Student: The target is ClpX, the ATP-binding subunit of the Clp protease, from Bacteroidota, possibly just one domain: MPVLTYLHPLDRKALRTILTEPKNALVKQYHKLFDLDGVKLKIEDEVLDYIVDTSIEYKLGARGLRSICEAIMVDAMYETPSQAKKSLVIKLDYAKKKIDKFTGILAASA

The starting design is a 91-residue minibinder: GEEIELSDEELEAYFESLMAEVEKAMENGEDPEEVVSKAVSKLSEENLDILADFVAKGMKEGKNKKVLLVIFFGIQDKFIDIILERIKNNQ

Backbone model:
């Protein structure tokens, strides 16, 4: 019996779909919340790929997408109204800093 | 186990009660994510959509953002579960 130790290509595609595609996808929900604050949000594609890759690496599954997104976004949401910004771009170096802090917490908890 | 369907009036009261419960959990050092997870676990997708609208309205009105974000993230977890189940059932 082979031991399945790899995420199937469909599983990666499914995770990316959950993140961006349906009506209630995570990215769409973040755009909605920032739009209410008058902020045009843009999350670069490479950040989206990194979110999915992180969830796969740490074996967090689909629910890991939400936790990783929270790690990236909550500080930006908290800070943005006081900055009077009209747009916000989430770039990879910023996302990596937030994700590294989150994954360090996961390693300490294990 | 079974999904429940609440009326709009019931959901508004449910949301206000949930806001209070999350705030209390934060004050007491309890797990606010678990509070939200339990609260949304049996809600239908339609009820979750309406609950998310209450969160968005609260954010615009300048209500307690920390509490609202915890609820927001719990709703997202439940949406993910629903989407994942649909994907798996189509395969």
């Amino acid at each position: 019996m082979p031991v399945l130790t790899y995420l199937h290509p469909l599983d990666r595609k499914a995770l990316r779909t959950i993140l961006t595609e349906p009506k209630n996808a995570l990215v769409k929900q973040y755009h909605k919340l920032f739009d209410l604050d008058g902020v045009k949000l843009k999350i670069e594609d490479e950040v989206l790929d990194y979110i999915v890759d992180t969830s796969i690496e740490y074996k967090l599954g689909a629910r890991g997408l939400r936790s990783i997104c929270e790690a990236i976004m909550v500080d930006a949401m908290y800070e943005t109204p006081s900055q009077a910004k009209k747009s916000l771009v989430i770039k990879l170096d910023y996302a990596k800093k937030k994700i590294d802090k989150f994954t360090g917490i996961l390693a300490a908890s294990a | 186990g079974e999904e429940i369907e609440l009326s709009d009036e019931e959901l508004e009261a449910y949301f206000e009660s949930l806001m209070a419960e999350v705030e209390k959990a934060m004050e007491n050092g309890e797990d606010p994510e678990e509070v939200v997870s339990k609260a949304v676990s049996k809600l239908s997708e339609e009820n979750l959509d309406i609950l998310a609208d209450f969160v968005a309205k609260g954010m615009k009105e300048g209500k307690n953002k920390k509490v609202l974000l915890v609820i927001f993230f719990g709703i997202q977890d439940k949406f993910i579960d629903i989407i994942l189940e649909r994907i798996k059932n189509n395969q």

Where do they meet?

Tutor: Binder helices 3 and 4 cover a mostly helical target surface, with hydrophobic L26, Y30, L33 and M77, charged K32, R63 and R66, and loop residues P22 and N24. All structures and outcomes here are predicted, not measured.

Student: In helix 4, I80 rests against target L26, A62, R63 and R66, and I87 against target I18. Would I80R/I87V make the complex more or less stable?

Tutor: Far less stable, by prediction, with no reliable binding pose. Arginine beside the target's arginines plausibly brings repulsion, though I87V may contribute.

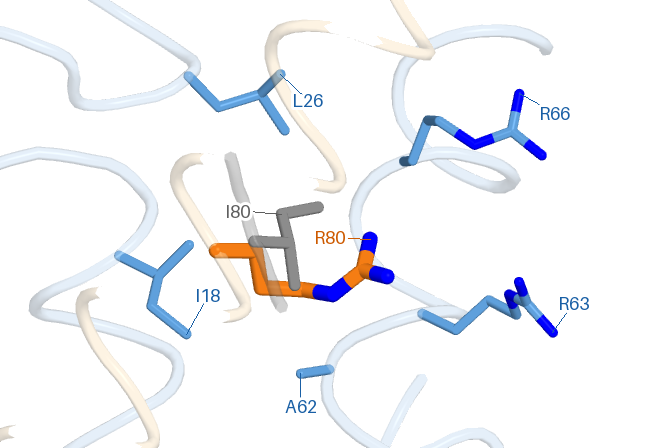
I80R near target L26, A62, R63 and R66, with the old side chain gray, the new orange and target residues blue. The close-ups each come from a single predicted structure, whose polar contacts are dashed; only those that persist from model to model count as bonds in the text.

Student: A56, in helix 3, grazes target L33 and L36. Could A56L/I87K, which also replaces that I18 contact, cost some grip?

Tutor: Yes, the predicted grip loosens. L56 meets target K32, L33 and L36, and K87 moves to target A14 and T17. Binder D53 loses its salt bridge to target K32, and I80 its contact with target R66, perhaps outweighing the gains.

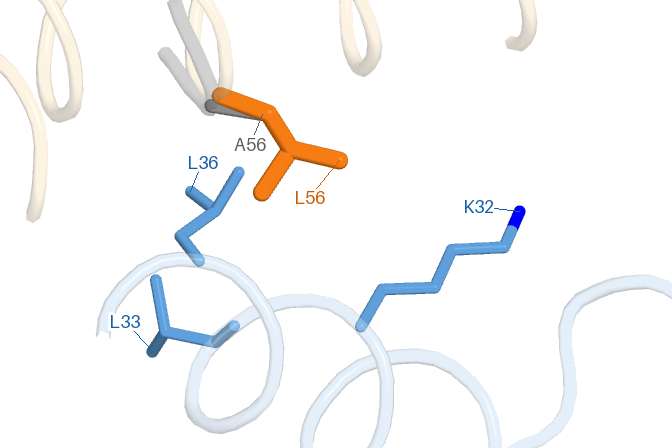
A56L beside target K32, L33 and L36.

Student: E33, in helix 2, has no lasting target contact, while Q76, in helix 4, touches target L26 and R66. Is E33R/Q76R a stronger or weaker candidate?

Tutor: Much weaker, the prediction says, and no convincing complex forms. R76 may be too long and too positive beside target R66, but it isn't tested alone.

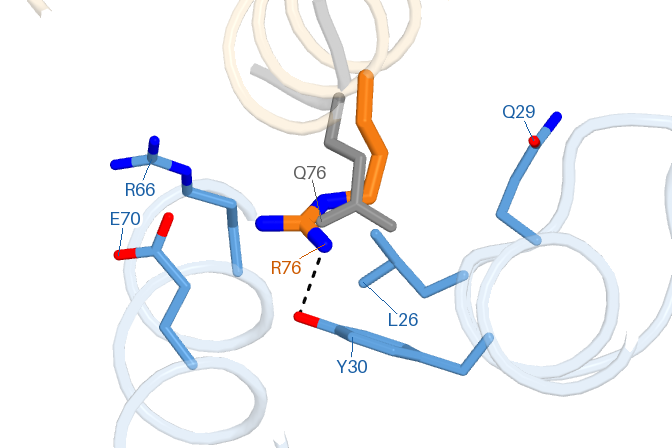
Q76R among target L26, Q29, Y30 and R66.

Student: F73, in helix 4, lies against target R66, E70 and V74. How would F73Y/Q76H affect stability?

Tutor: Predicted stability falls sharply, and the binder's placement becomes uncertain. The added hydroxyl or the rigid histidine ring could fit poorly.

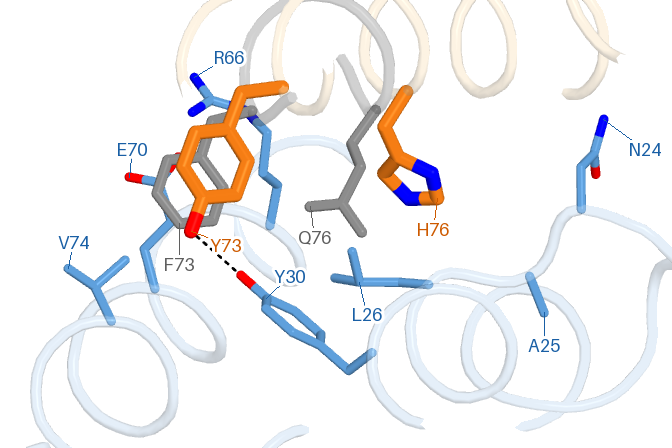
F73Y/Q76H near target L26, Y30, R66 and E70.

Student: Neighboring F72 nestles against target Q29, Y30 and L33. Could F72Y weaken the hold?

Tutor: Yes, the modelled hold weakens. Y72 hydrogen-bonds to target Q29 and its backbone and keeps L33, but leaves Y30. The new bonds apparently don't repay the disturbed packing.

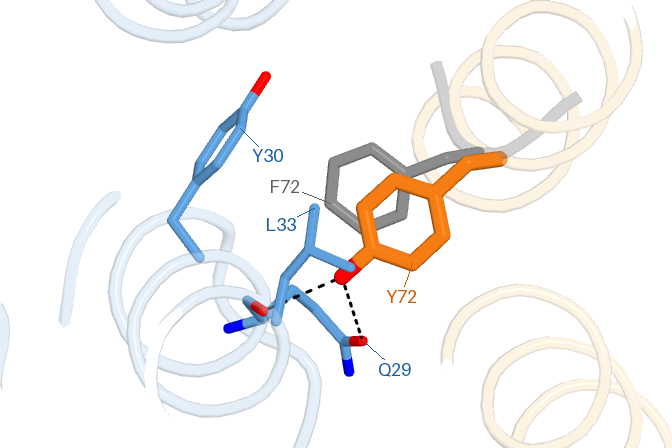
F72Y beside target Q29, Y30 and L33.

Student: L84, further along helix 4, touches target A62. Is F72I/L84Y stronger or weaker?

Tutor: Neither; it is predicted to be about equivalent, and isn't kept. I72 has no consistent contact, while Y84 adds target I18 and binder I87 reaches target T17. Gains and losses may cancel.

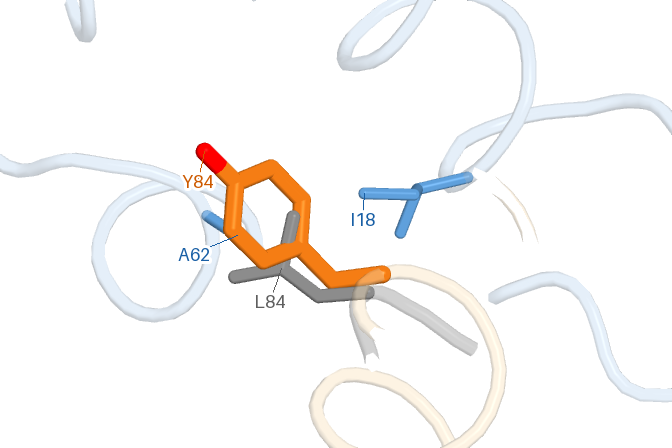
L84Y beside target I18 and A62.

Student: Would Q76Y alone, beside target L26 and R66, give a more or less stable complex?

Tutor: Much less stable in the prediction, without a trustworthy pose. This position probably lacks room for a large ring.

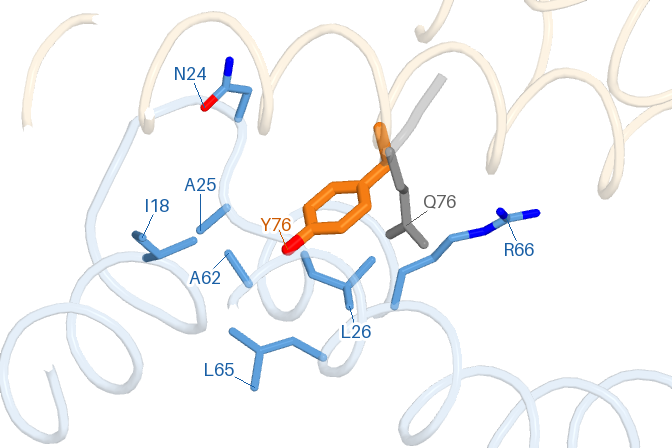
Q76Y near target L26, A62 and R66.

Student: K60, in helix 3, just brushes target L36. Could K60I/F72W, which also enlarges the ring by target Y30, cost grip?

Tutor: Yes, the computed grip loosens. I60 meets target L36 and D37, W72 keeps phenylalanine's partners, and Q76 gains target Q29. However, binder L69 loses target M77, so the bulkier ring may displace helix 4.

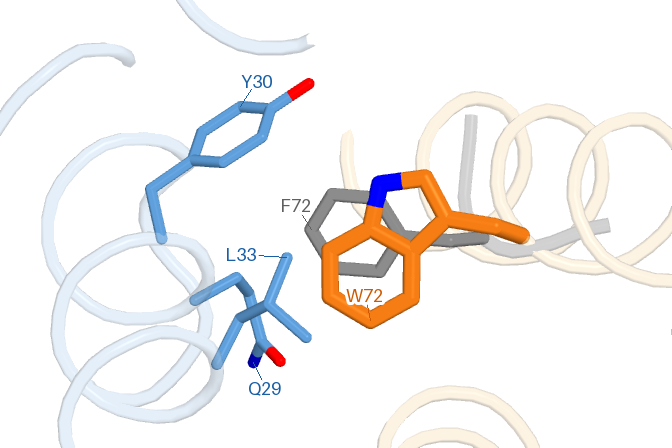
F72W against target Q29, Y30 and L33.

Student: D49, in helix 3, forms a salt bridge with target K23. Is D49G stronger or weaker?

Tutor: Stronger, by prediction, and it becomes the working design. G49 only skims target K32. Binder L69 gains target Y78 and F72 gains target M77, while F73 leaves target V74. Losing the bridge may let the binder settle differently, though the contacts don't fully explain the gain.

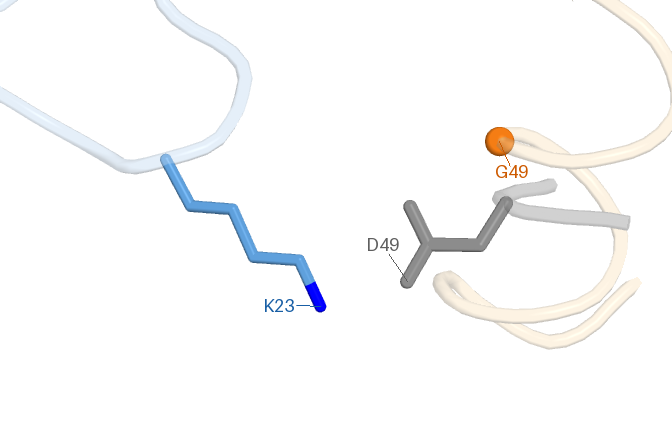
D49G near target K23.

Student: F79, in helix 4, now touches target N24 and Q29. What would F79H do to stability?

Tutor: The modelled complex is far less stable. H79 keeps only target N24. F73 regains target V74, but binder E45 loses its hydrogen bond to N24, and A56 and F72 lose target L33 and M77, respectively. This design seems to depend on phenylalanine's packing.

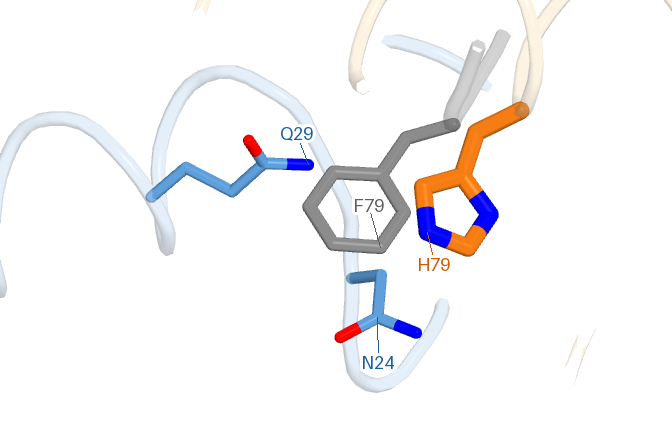
F79H beside target N24 and Q29.

Student: D77, in helix 4, touches target R63 and forms a salt bridge with target R66. Could D77W cost grip?

Tutor: Yes, the predicted grip loosens drastically, leaving no dependable pose. Tryptophan removes the complementary charge and probably crowds both arginines.

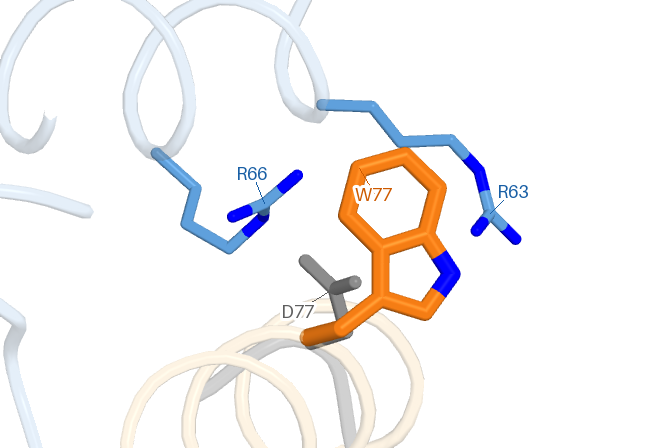
D77W near target R63 and R66.

Student: E45, in helix 3, hydrogen-bonds to target N24. Is E45Q stronger or weaker?

Tutor: Weaker, the prediction suggests. Q45 hardly reaches N24, F72 loses target M77, and F73 regains target V74. The carboxylate may be the better hydrogen-bond acceptor here.

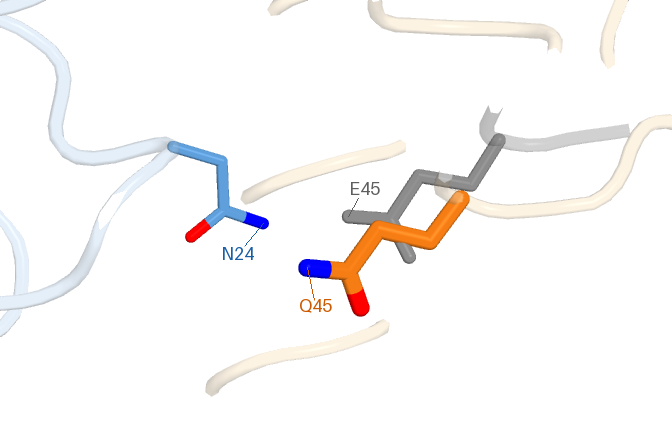
E45Q near target N24.

Student: K65, in helix 4, leans on target Y78 and hydrogen-bonds to its backbone. F73 now touches target R66, E70 and M77. Is the complex more or less stable with K65N/F73M?

Tutor: Less stable, as modelled. N65 scarcely reaches Y78, and binder residues 69, 72 and 73 all lose target M77. Despite new contacts elsewhere, uncovering that methionine is a likely cost.

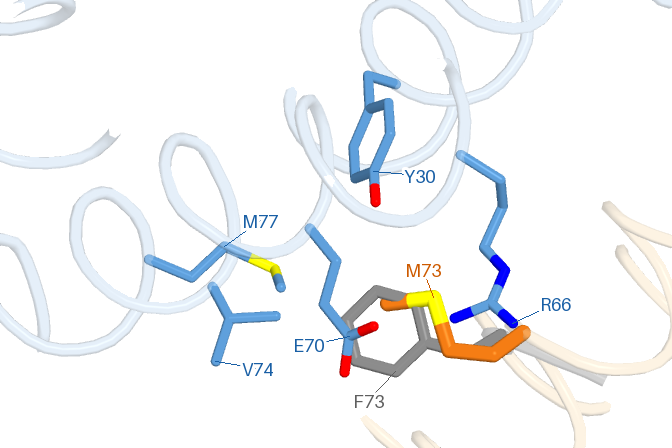
F73M near target R66, E70 and M77.

Student: In helix 3, G49 skims target K32 and A52 grazes target Q29. Could G49S/A52F cost grip?

Tutor: No, the predicted grip tightens, and this becomes the working design. F52 lies across target Q29 and K32, and S49 brushes target N24. Q76 gains a hydrogen bond to Q29 as F72 leaves it. The ring may fill spare space, and serine may steady the helix; their effects aren't separated.

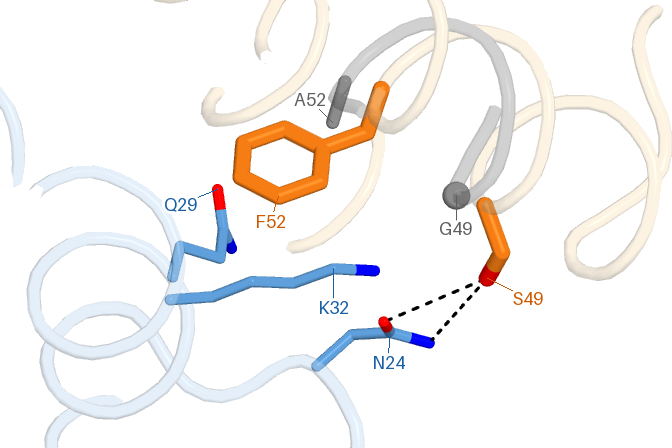
G49S/A52F near target N24, Q29 and K32.

Student: Q76 now touches target L26, Q29, Y30 and R66, hydrogen-bonding to Q29 and Y30. Is Q76L stronger or weaker?

Tutor: Neither; it looks equivalent in the prediction, so glutamine stays. L76 keeps those neighbors without the hydrogen bonds, and binder I83 gains target N24. Size and shape seem to matter more than polarity here.

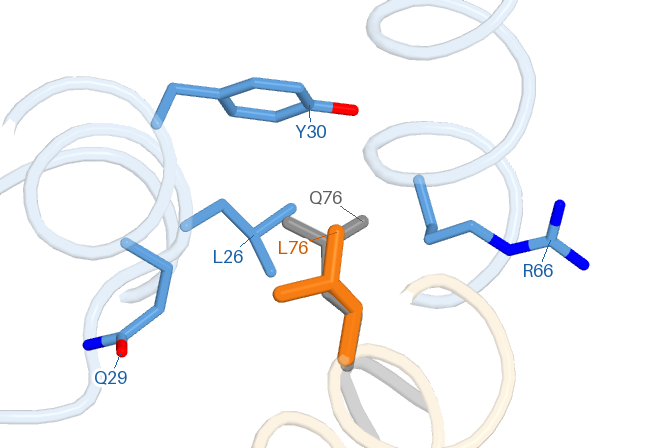
Q76L among target L26, Q29, Y30 and R66.

Student: E45 still bonds to target N24, and D53, also in helix 3, pairs with target K32. How would E45I/D53H affect stability?

Tutor: Predicted stability drops. I45 only grazes N24, and H53 holds no lasting contact. Either lost polar link could be responsible.

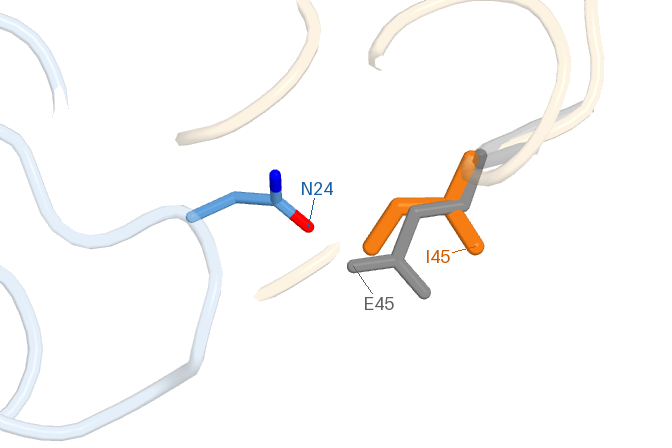
E45I near target N24.

Student: F79 touches target N24 and Q29, and I83, a turn along, touches target I18 and P22. Could F79H/I83E cost grip?

Tutor: No, the computed grip tightens, and both mutations are kept. H79 retains only N24, and E83 only P22. K65's hydrogen bond moves to target M77's backbone and F72 regains target Q29, while E45 and Q76 lose their bonds to target N24 and Y30, respectively. The contacts don't explain the improvement. F79H alone fares badly earlier, so E83 or the changed helix 3 may alter its effect.

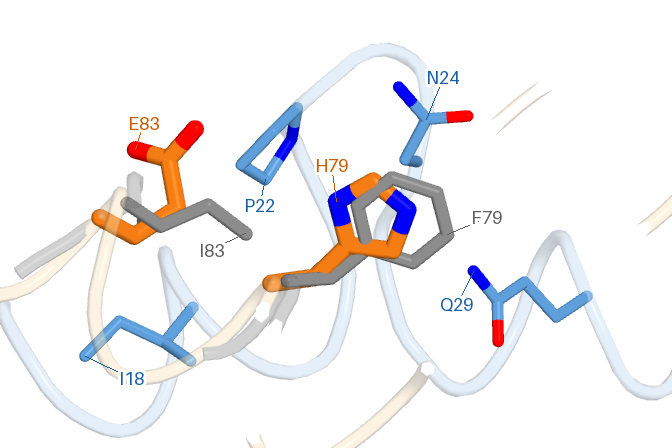
F79H/I83E near target I18, P22, N24 and Q29.

Student: Which design is best overall?

Tutor: That one, carrying D49S/A52F/F79H/I83E. It is predicted to bind far better than the start, with a confidently modelled interface: GEEIELSDEELEAYFESLMAEVEKAMENGEDPEEVVSKAVSKLSEENLSILFDFVAKGMKEGKNKKVLLVIFFGIQDKHIDIELERIKNNQ

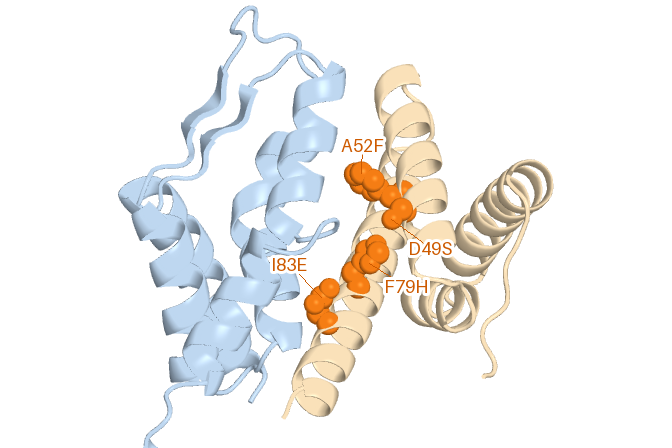
The final complex, with the target pale blue, the binder pale orange and changed side chains as orange spheres.

Student: What does this target want from a binder?

Tutor: The predictions favor a mostly hydrophobic helix 4: L69 and F73 over target M77, F72 against target Y30 and L33, and I80 by target L26 and A62. Position 76 suits a medium side chain, glutamine or leucine. Acidic D53, D77 and D81 complement target K32, R66 and R63, and K65 reaches target Y78. In helix 3, they favor a small residue at 49, with phenylalanine at 52 alongside serine; H79 is favored only in the final combination with E83.

They disfavor large rings at 76 or 77, tyrosine or tryptophan at 72, replacing E45, and arginine facing the target's arginines, though several of those lessons come from paired mutations. Extra contacts or hydrogen bonds alone don't assure better predicted binding.